Biochemist: The target is the RCK C-terminal domain of TrkA, a potassium uptake protein from Escherichia coli O6:H1.

Its sequence is: VGVSSLRRGVAEAIEAVAHGDESTSRVVGRVIDEIKLPPGTIIGAVVRGNDVMIANDNLRIEQGDHVIMFLTDKKFITDVERLFQP

The starting 69-residue minibinder is: GLTVEELKALIYQSYFEAMEQMGEENITTKADLRKAARLANEILLKKLKENGASEKDIRIAEDRIEALQ

Predicted complex (target, then binder):
Amino acid sequence: VGVSSLRRGVAEAIEAVAHGDESTSRVVGRVIDEIKLPPGTIIGAVVRGNDVMIANDNLRIEQGDHVIMFLTDKKFITDVERLFQP
Amino acid sequence: GLTVEELKALIYQSYFEAMEQMGEENITTKADLRKAARLANEILLKKLKENGASEKDIRIAEDRIEALQ
């Protein structure tokens, strides 16, 4: 159906919190370039306390960070959620 | 400057606009994602300037655009 081709039906955004530490987390302690994201997934920003940091490949994820991601395909949302689980 | 929520909103808008301009069907490779990120940050830079964002945030967006060339 043609309506679903618009912005609200095409892309999705997720904000996930990085829990755990380098030994328990798939993301904490890793720079963005090291993280294996699902297809069509991009990290756009990291929120740390009162700072919003525009993503770059060398930005290291720390415990408690809120990672803002954008997906071209919403069926990978579950994979993103799993990635951020300890 | 902008609050955390205001800056987040501009970032969301910028990435959605970038992905819409490119078309989801054209974002299939890492190179495509890099292009989308660059376009999103170009859009973000314009929005940051229009909305009175701090010079720090403007500089970060400018640096990101350069890094994504």

Where does it sit?

Structural biologist: Its three helices lie against the target's strands and neighbouring loops, around target I42, V52, I54 and F70. All structures and outcomes here are computed rather than measured, with each effect drawn from comparing predicted interfaces.

Biochemist: Say the binder gets M to L at position 19 and A to D at position 37. Gain, loss, or no real change?

Structural biologist: A predicted gain, and both mutations carry forward. Binder L19 keeps target A11 and T72 but leaves F70, while D37 rests against target I42, which alanine only grazed. Binder E20 also gains a salt bridge to target R8. Neither mutation can be credited alone.

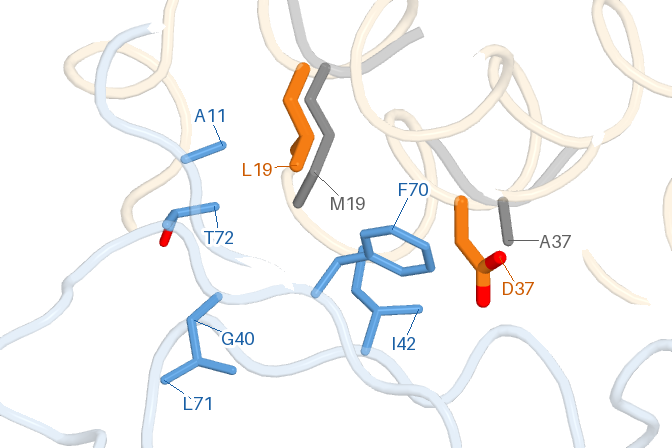
M19L and A37D near target A11, I42, F70 and T72, with old side chains gray, new ones orange and target residues blue. The close-ups each come from a single predicted structure, whose polar contacts are dashed; only those that persist from model to model count as bonds in the text.

Biochemist: True or false: E to Q at position 20 with D to E at position 37 would outperform the best design so far.

Structural biologist: False, they are predicted to tie, and ties aren't kept. Binder Q20 loses the salt bridge to target R8, while E37 still meets target I42. That bridge seems dispensable, unless the mutations offset each other.

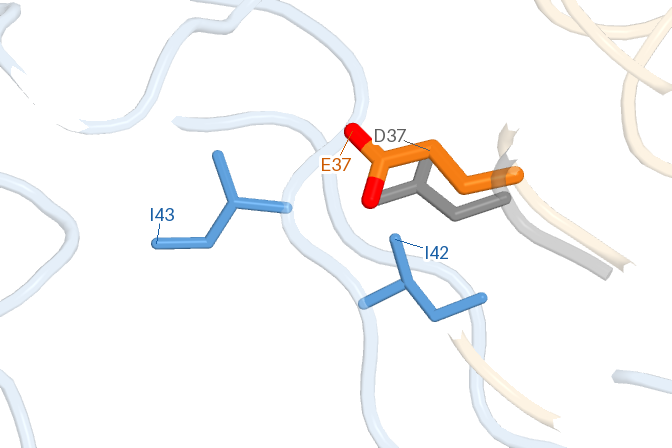
D37E beside target I42 and I43.

Biochemist: After L to R at position 33 and A to L at position 36, does binding go down?

Structural biologist: Yes, predicted binding falls sharply. Binder R33 keeps target I42 but trades G40 for backbone hydrogen bonds to P38 and T41. Binder L36 finds no stable partner, where alanine grazed I42. Charge beside that hydrophobic residue may be costly, but either mutation could be responsible.

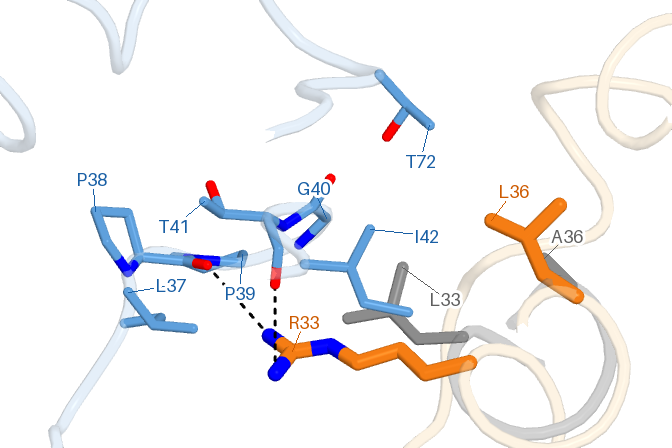
L33R and A36L near target P38, G40, T41 and I42.

Biochemist: How would K to N at position 8 change the interaction?

Structural biologist: It is predicted to weaken it greatly. The lysine pairs with target E15 and lies along V47, V52 and I68. Asparagine only hydrogen-bonds to target H66, probably lacking both the charge and the reach needed here.

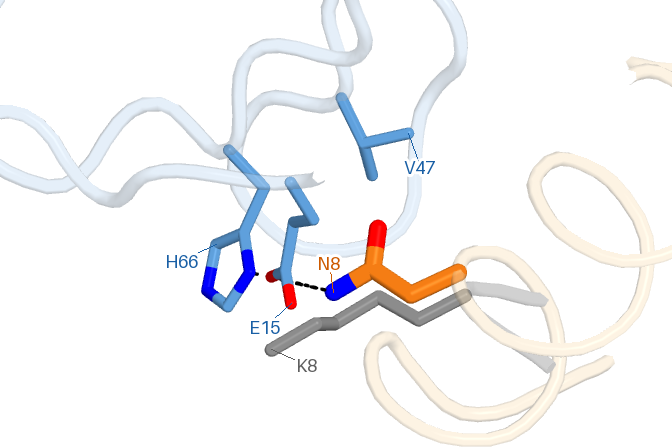
K8N near target E15, V47 and H66, with the old binder overlaid on the new pose.

Biochemist: Suppose we put in Y to I at position 12 and R to M at position 64. Gain, loss, or neither?

Structural biologist: A large predicted loss. Binder Y12 touches target L6, A13, I68 and F70, whereas isoleucine reaches only F70. Binder M64 still packs, but loses arginine's hydrogen bond to target A55 and salt bridge to D57. The two costs can't be separated.

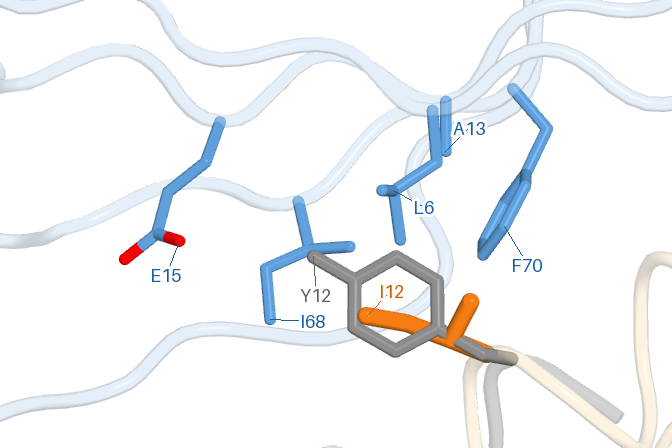
Y12I among target L6, A13, I68 and F70.

Biochemist: True or false: Y to D at position 15 would beat the best design so far.

Structural biologist: False, it is predicted to do far worse. The tyrosine covers target G44 and F70, a surface presumably ill suited to a small, charged group. The variant can't be placed reliably, so its contacts are unknown.

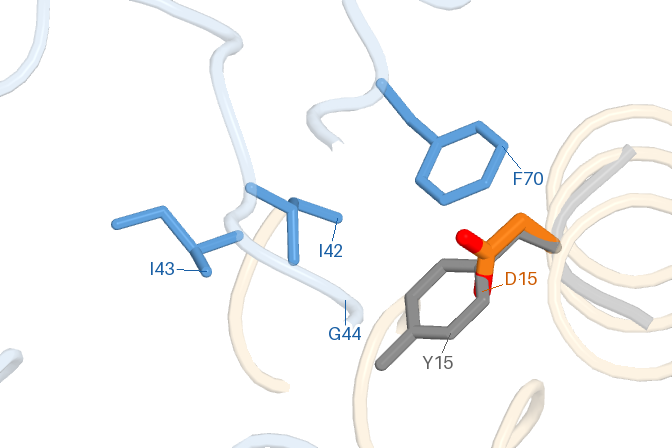
Y15D overlaid on the earlier design's pose, near target G44 and F70.

Biochemist: Does binding drop after I to N at position 27?

Structural biologist: No, predicted binding stays level. Either side chain touches target T72 from the binder's loop, suggesting that this contact needn't be hydrophobic.

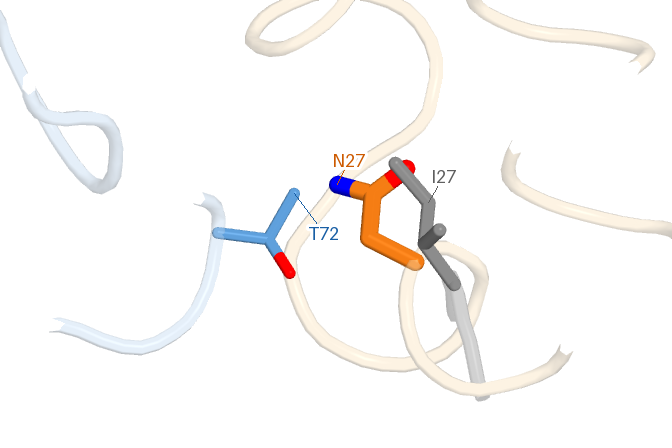
I27N beside target T72.

Biochemist: What would L to F at position 33 with A to L at position 61 do?

Structural biologist: They would weaken the modelled interaction. Binder F33 adds target T72 to G40 and I42, and L61 leans on target I54, which alanine only brushed. But binder I27, I60 and R64 lose contact with target T72, I54 and N56, respectively, so the extra bulk may displace neighbours.

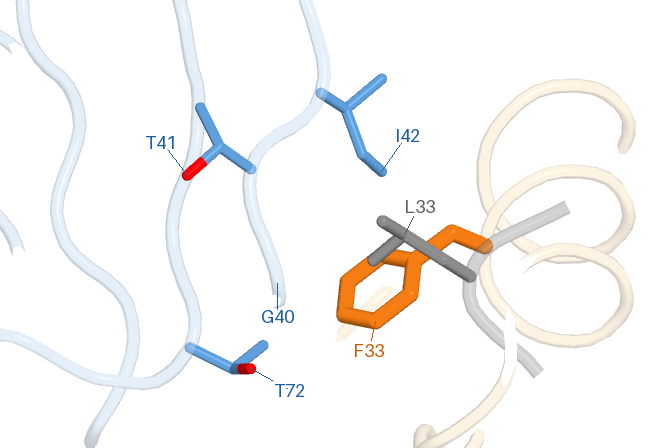
L33F near target G40, I42 and T72.

Biochemist: Take L to W at position 44. Gain, loss, or no real change?

Structural biologist: A large computed loss. Tryptophan keeps target I54 and adds V52, but binder D37 and I60 lose their packing and R64 its salt bridge. The big ring may keep the helices from seating properly.

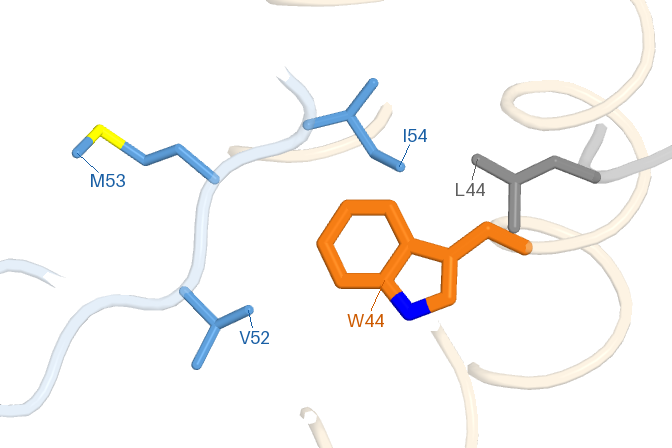
L44W beside target V52, M53 and I54.

Biochemist: True or false: E to V at position 24 would outperform the best design so far.

Structural biologist: True, by prediction, and it carries forward. This binder loop residue keeps target A11 and T72 and exchanges V10 for G9. A small nonpolar group plausibly suits that patch better than a charge. The gain comes even though binder E20 loses its bridge to target R8.

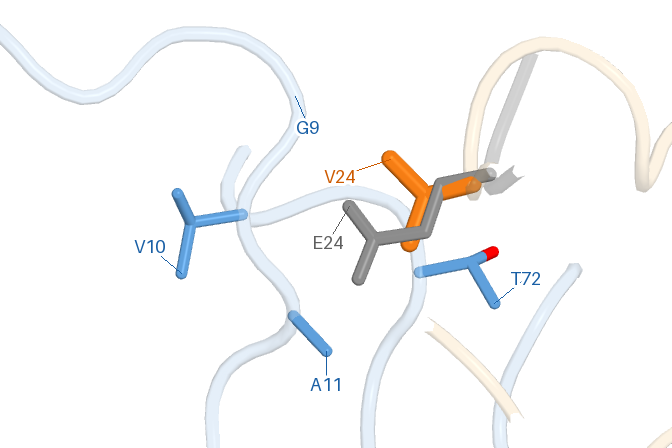
E24V near target G9, V10, A11 and T72.

Biochemist: After F to R at position 16, does binding go down?

Structural biologist: No, it is predicted to hold level, so F16 stays. The ring lies across target A11, E12, A13 and F70, while arginine makes no lasting contact. The contacts don't explain this tie.

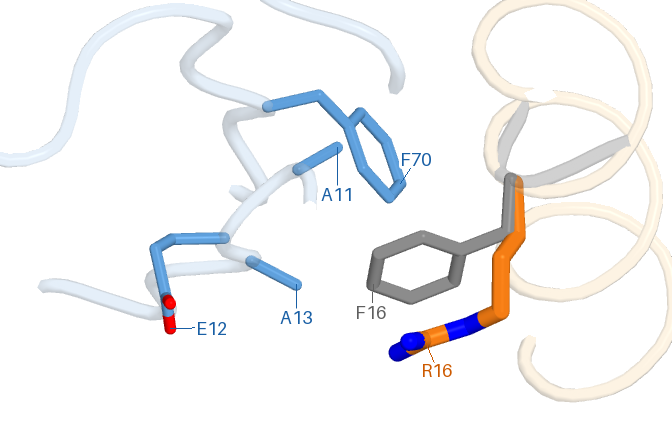
F16R near target A11, E12, A13 and F70.

Biochemist: How would F to R at position 16 plus V to E at position 24 change things?

Structural biologist: They would weaken predicted binding. Binder R16 again lacks a partner, and E24 only skims target T72, losing G9 and A11. Since the arginine alone ties, removing valine is the likely cause.

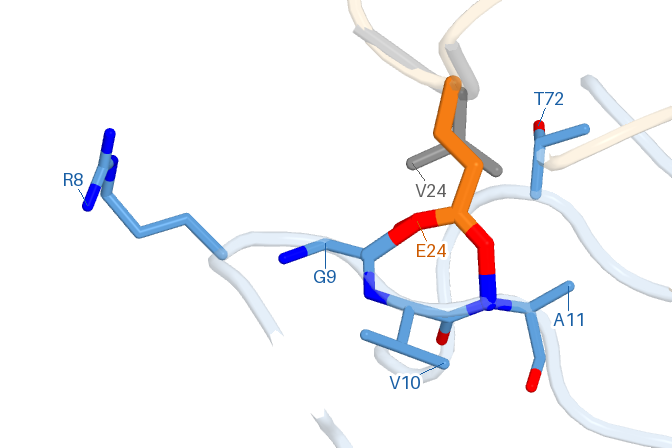
V24E near target G9, A11 and T72.

Biochemist: Say we introduce L to F at position 7. Gain, loss, or neither?

Structural biologist: No real change is predicted. Phenylalanine keeps target V52 and adds I54, but binder K8 and V24 lose some packing as F16 and E20 gain contacts. These shifts may cancel.

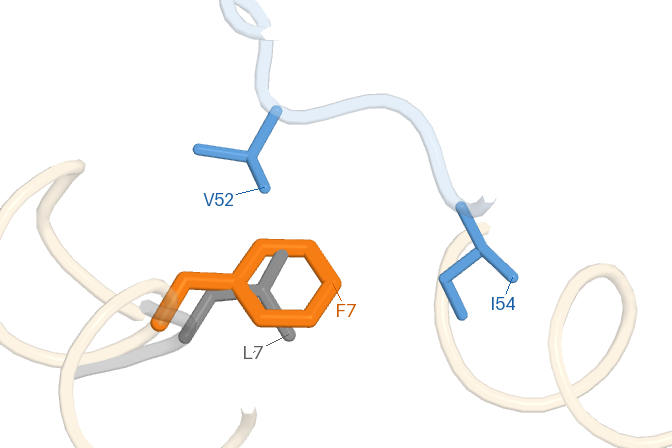
L7F beside target V52 and I54.

Biochemist: True or false: D to Y at position 37 would beat the best design so far.

Structural biologist: False, it is expected to fall far short. Tyrosine keeps target I42 and adds packing and a backbone hydrogen bond at I43, yet binder I11, L19 and V24 lose contacts. With aspartate and glutamate apparently tolerated here, the ring may be too bulky.

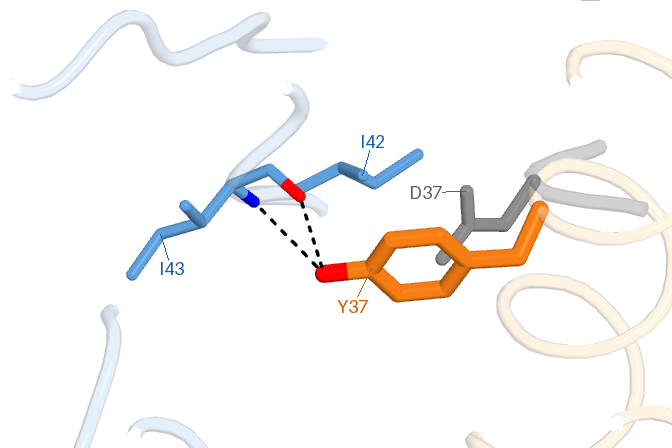
D37Y beside target I42 and I43.

Biochemist: Does binding fall after L to K at position 33?

Structural biologist: Yes, steeply, in the prediction. Lysine retains target G40 and I42 and hydrogen-bonds to the T41 backbone, but binder K8, Y15 and L19 lose some packing. Together with the arginine variant, this suggests that positive charge suits the spot poorly.

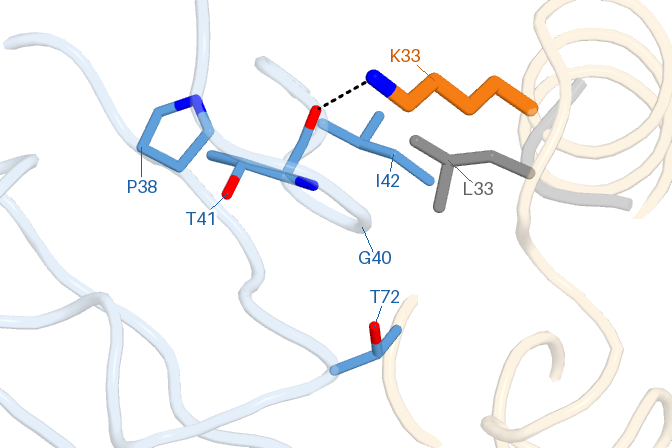
L33K near target G40, T41 and I42.

Biochemist: How would R to H at position 64 affect the interaction?

Structural biologist: It is predicted to weaken it. Arginine lies against target A55 and N56 and pairs with D57. Histidine touches target I54 and N56 and hydrogen-bonds to the A55 backbone, which apparently doesn't make up for the salt bridge.

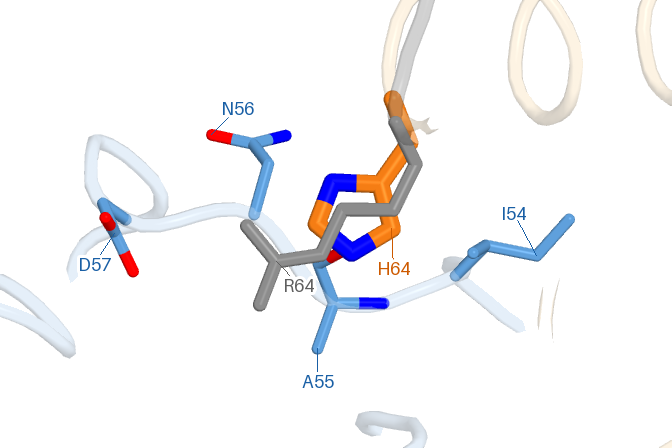
R64H near target I54, A55, N56 and D57.

Biochemist: Consider I to A at position 60. Gain, loss, or no real change?

Structural biologist: A predicted gain, and it is kept. Alanine still touches target I54, and binder K56 gains a salt bridge to target D51. The smaller side chain may let the third helix settle more comfortably.

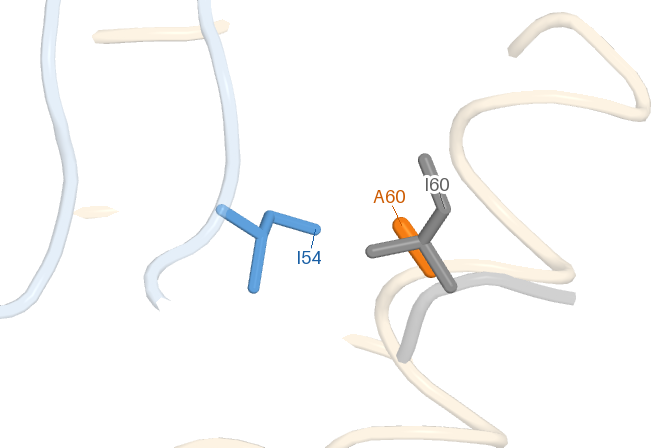
I60A beside target I54.

Biochemist: True or false: V to F at position 4 would outperform the best design so far.

Structural biologist: False, the prediction is a tie, so valine stays. Phenylalanine adds target V47 to N50 and V52, but binder K8 loses that same V47, and binder I11 loses target F70. Packing seems merely redistributed.

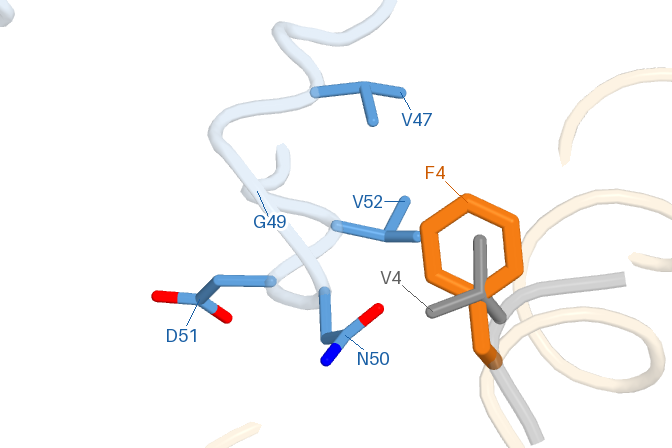
V4F near target V47, N50 and V52.

Biochemist: Which design comes out best overall?

Structural biologist: The one with M to L at position 19, E to V at position 24, A to D at position 37 and I to A at position 60. It is predicted to bind far better than the start, with a confidently modelled interface.

Its sequence is: GLTVEELKALIYQSYFEALEQMGVENITTKADLRKADRLANEILLKKLKENGASEKDIRAAEDRIEALQ

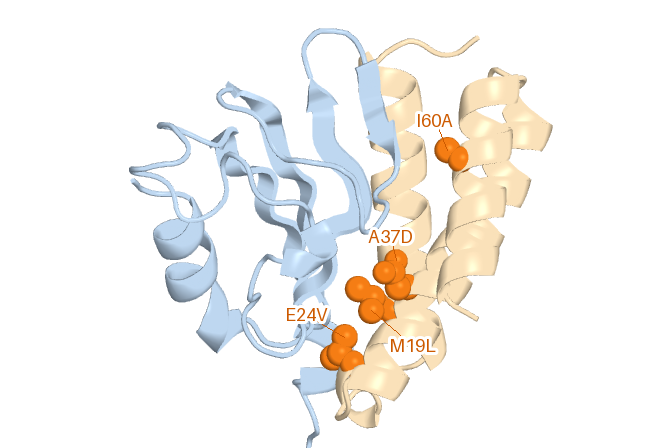
The whole final complex, with the target pale blue, the binder pale orange and side chains that differ from the start as orange spheres.

Biochemist: So what does this target want from a binder?

Structural biologist: On the binder's first helix, the predictions favor a long, positive K8 facing target E15 and an aromatic Y15 over target G44 and F70. Binder Y12 probably helps too, though no variant isolates it. Elsewhere they favor a small nonpolar V24 in the loop, L33 against target I42, and L44 and a compact A60 against target I54, with binder R64 reaching target D57. Binder L19 and D37 are supported only as a pair, while positions 4, 7, 16 and 27 tolerate the substitutions tried.

The predictions argue against positive charge at binder position 33, large rings at 37 or 44, aspartate at 15, and giving up the salt bridges at 8 or 64. They favor side chains that fit without costing the rest of the binder its contacts.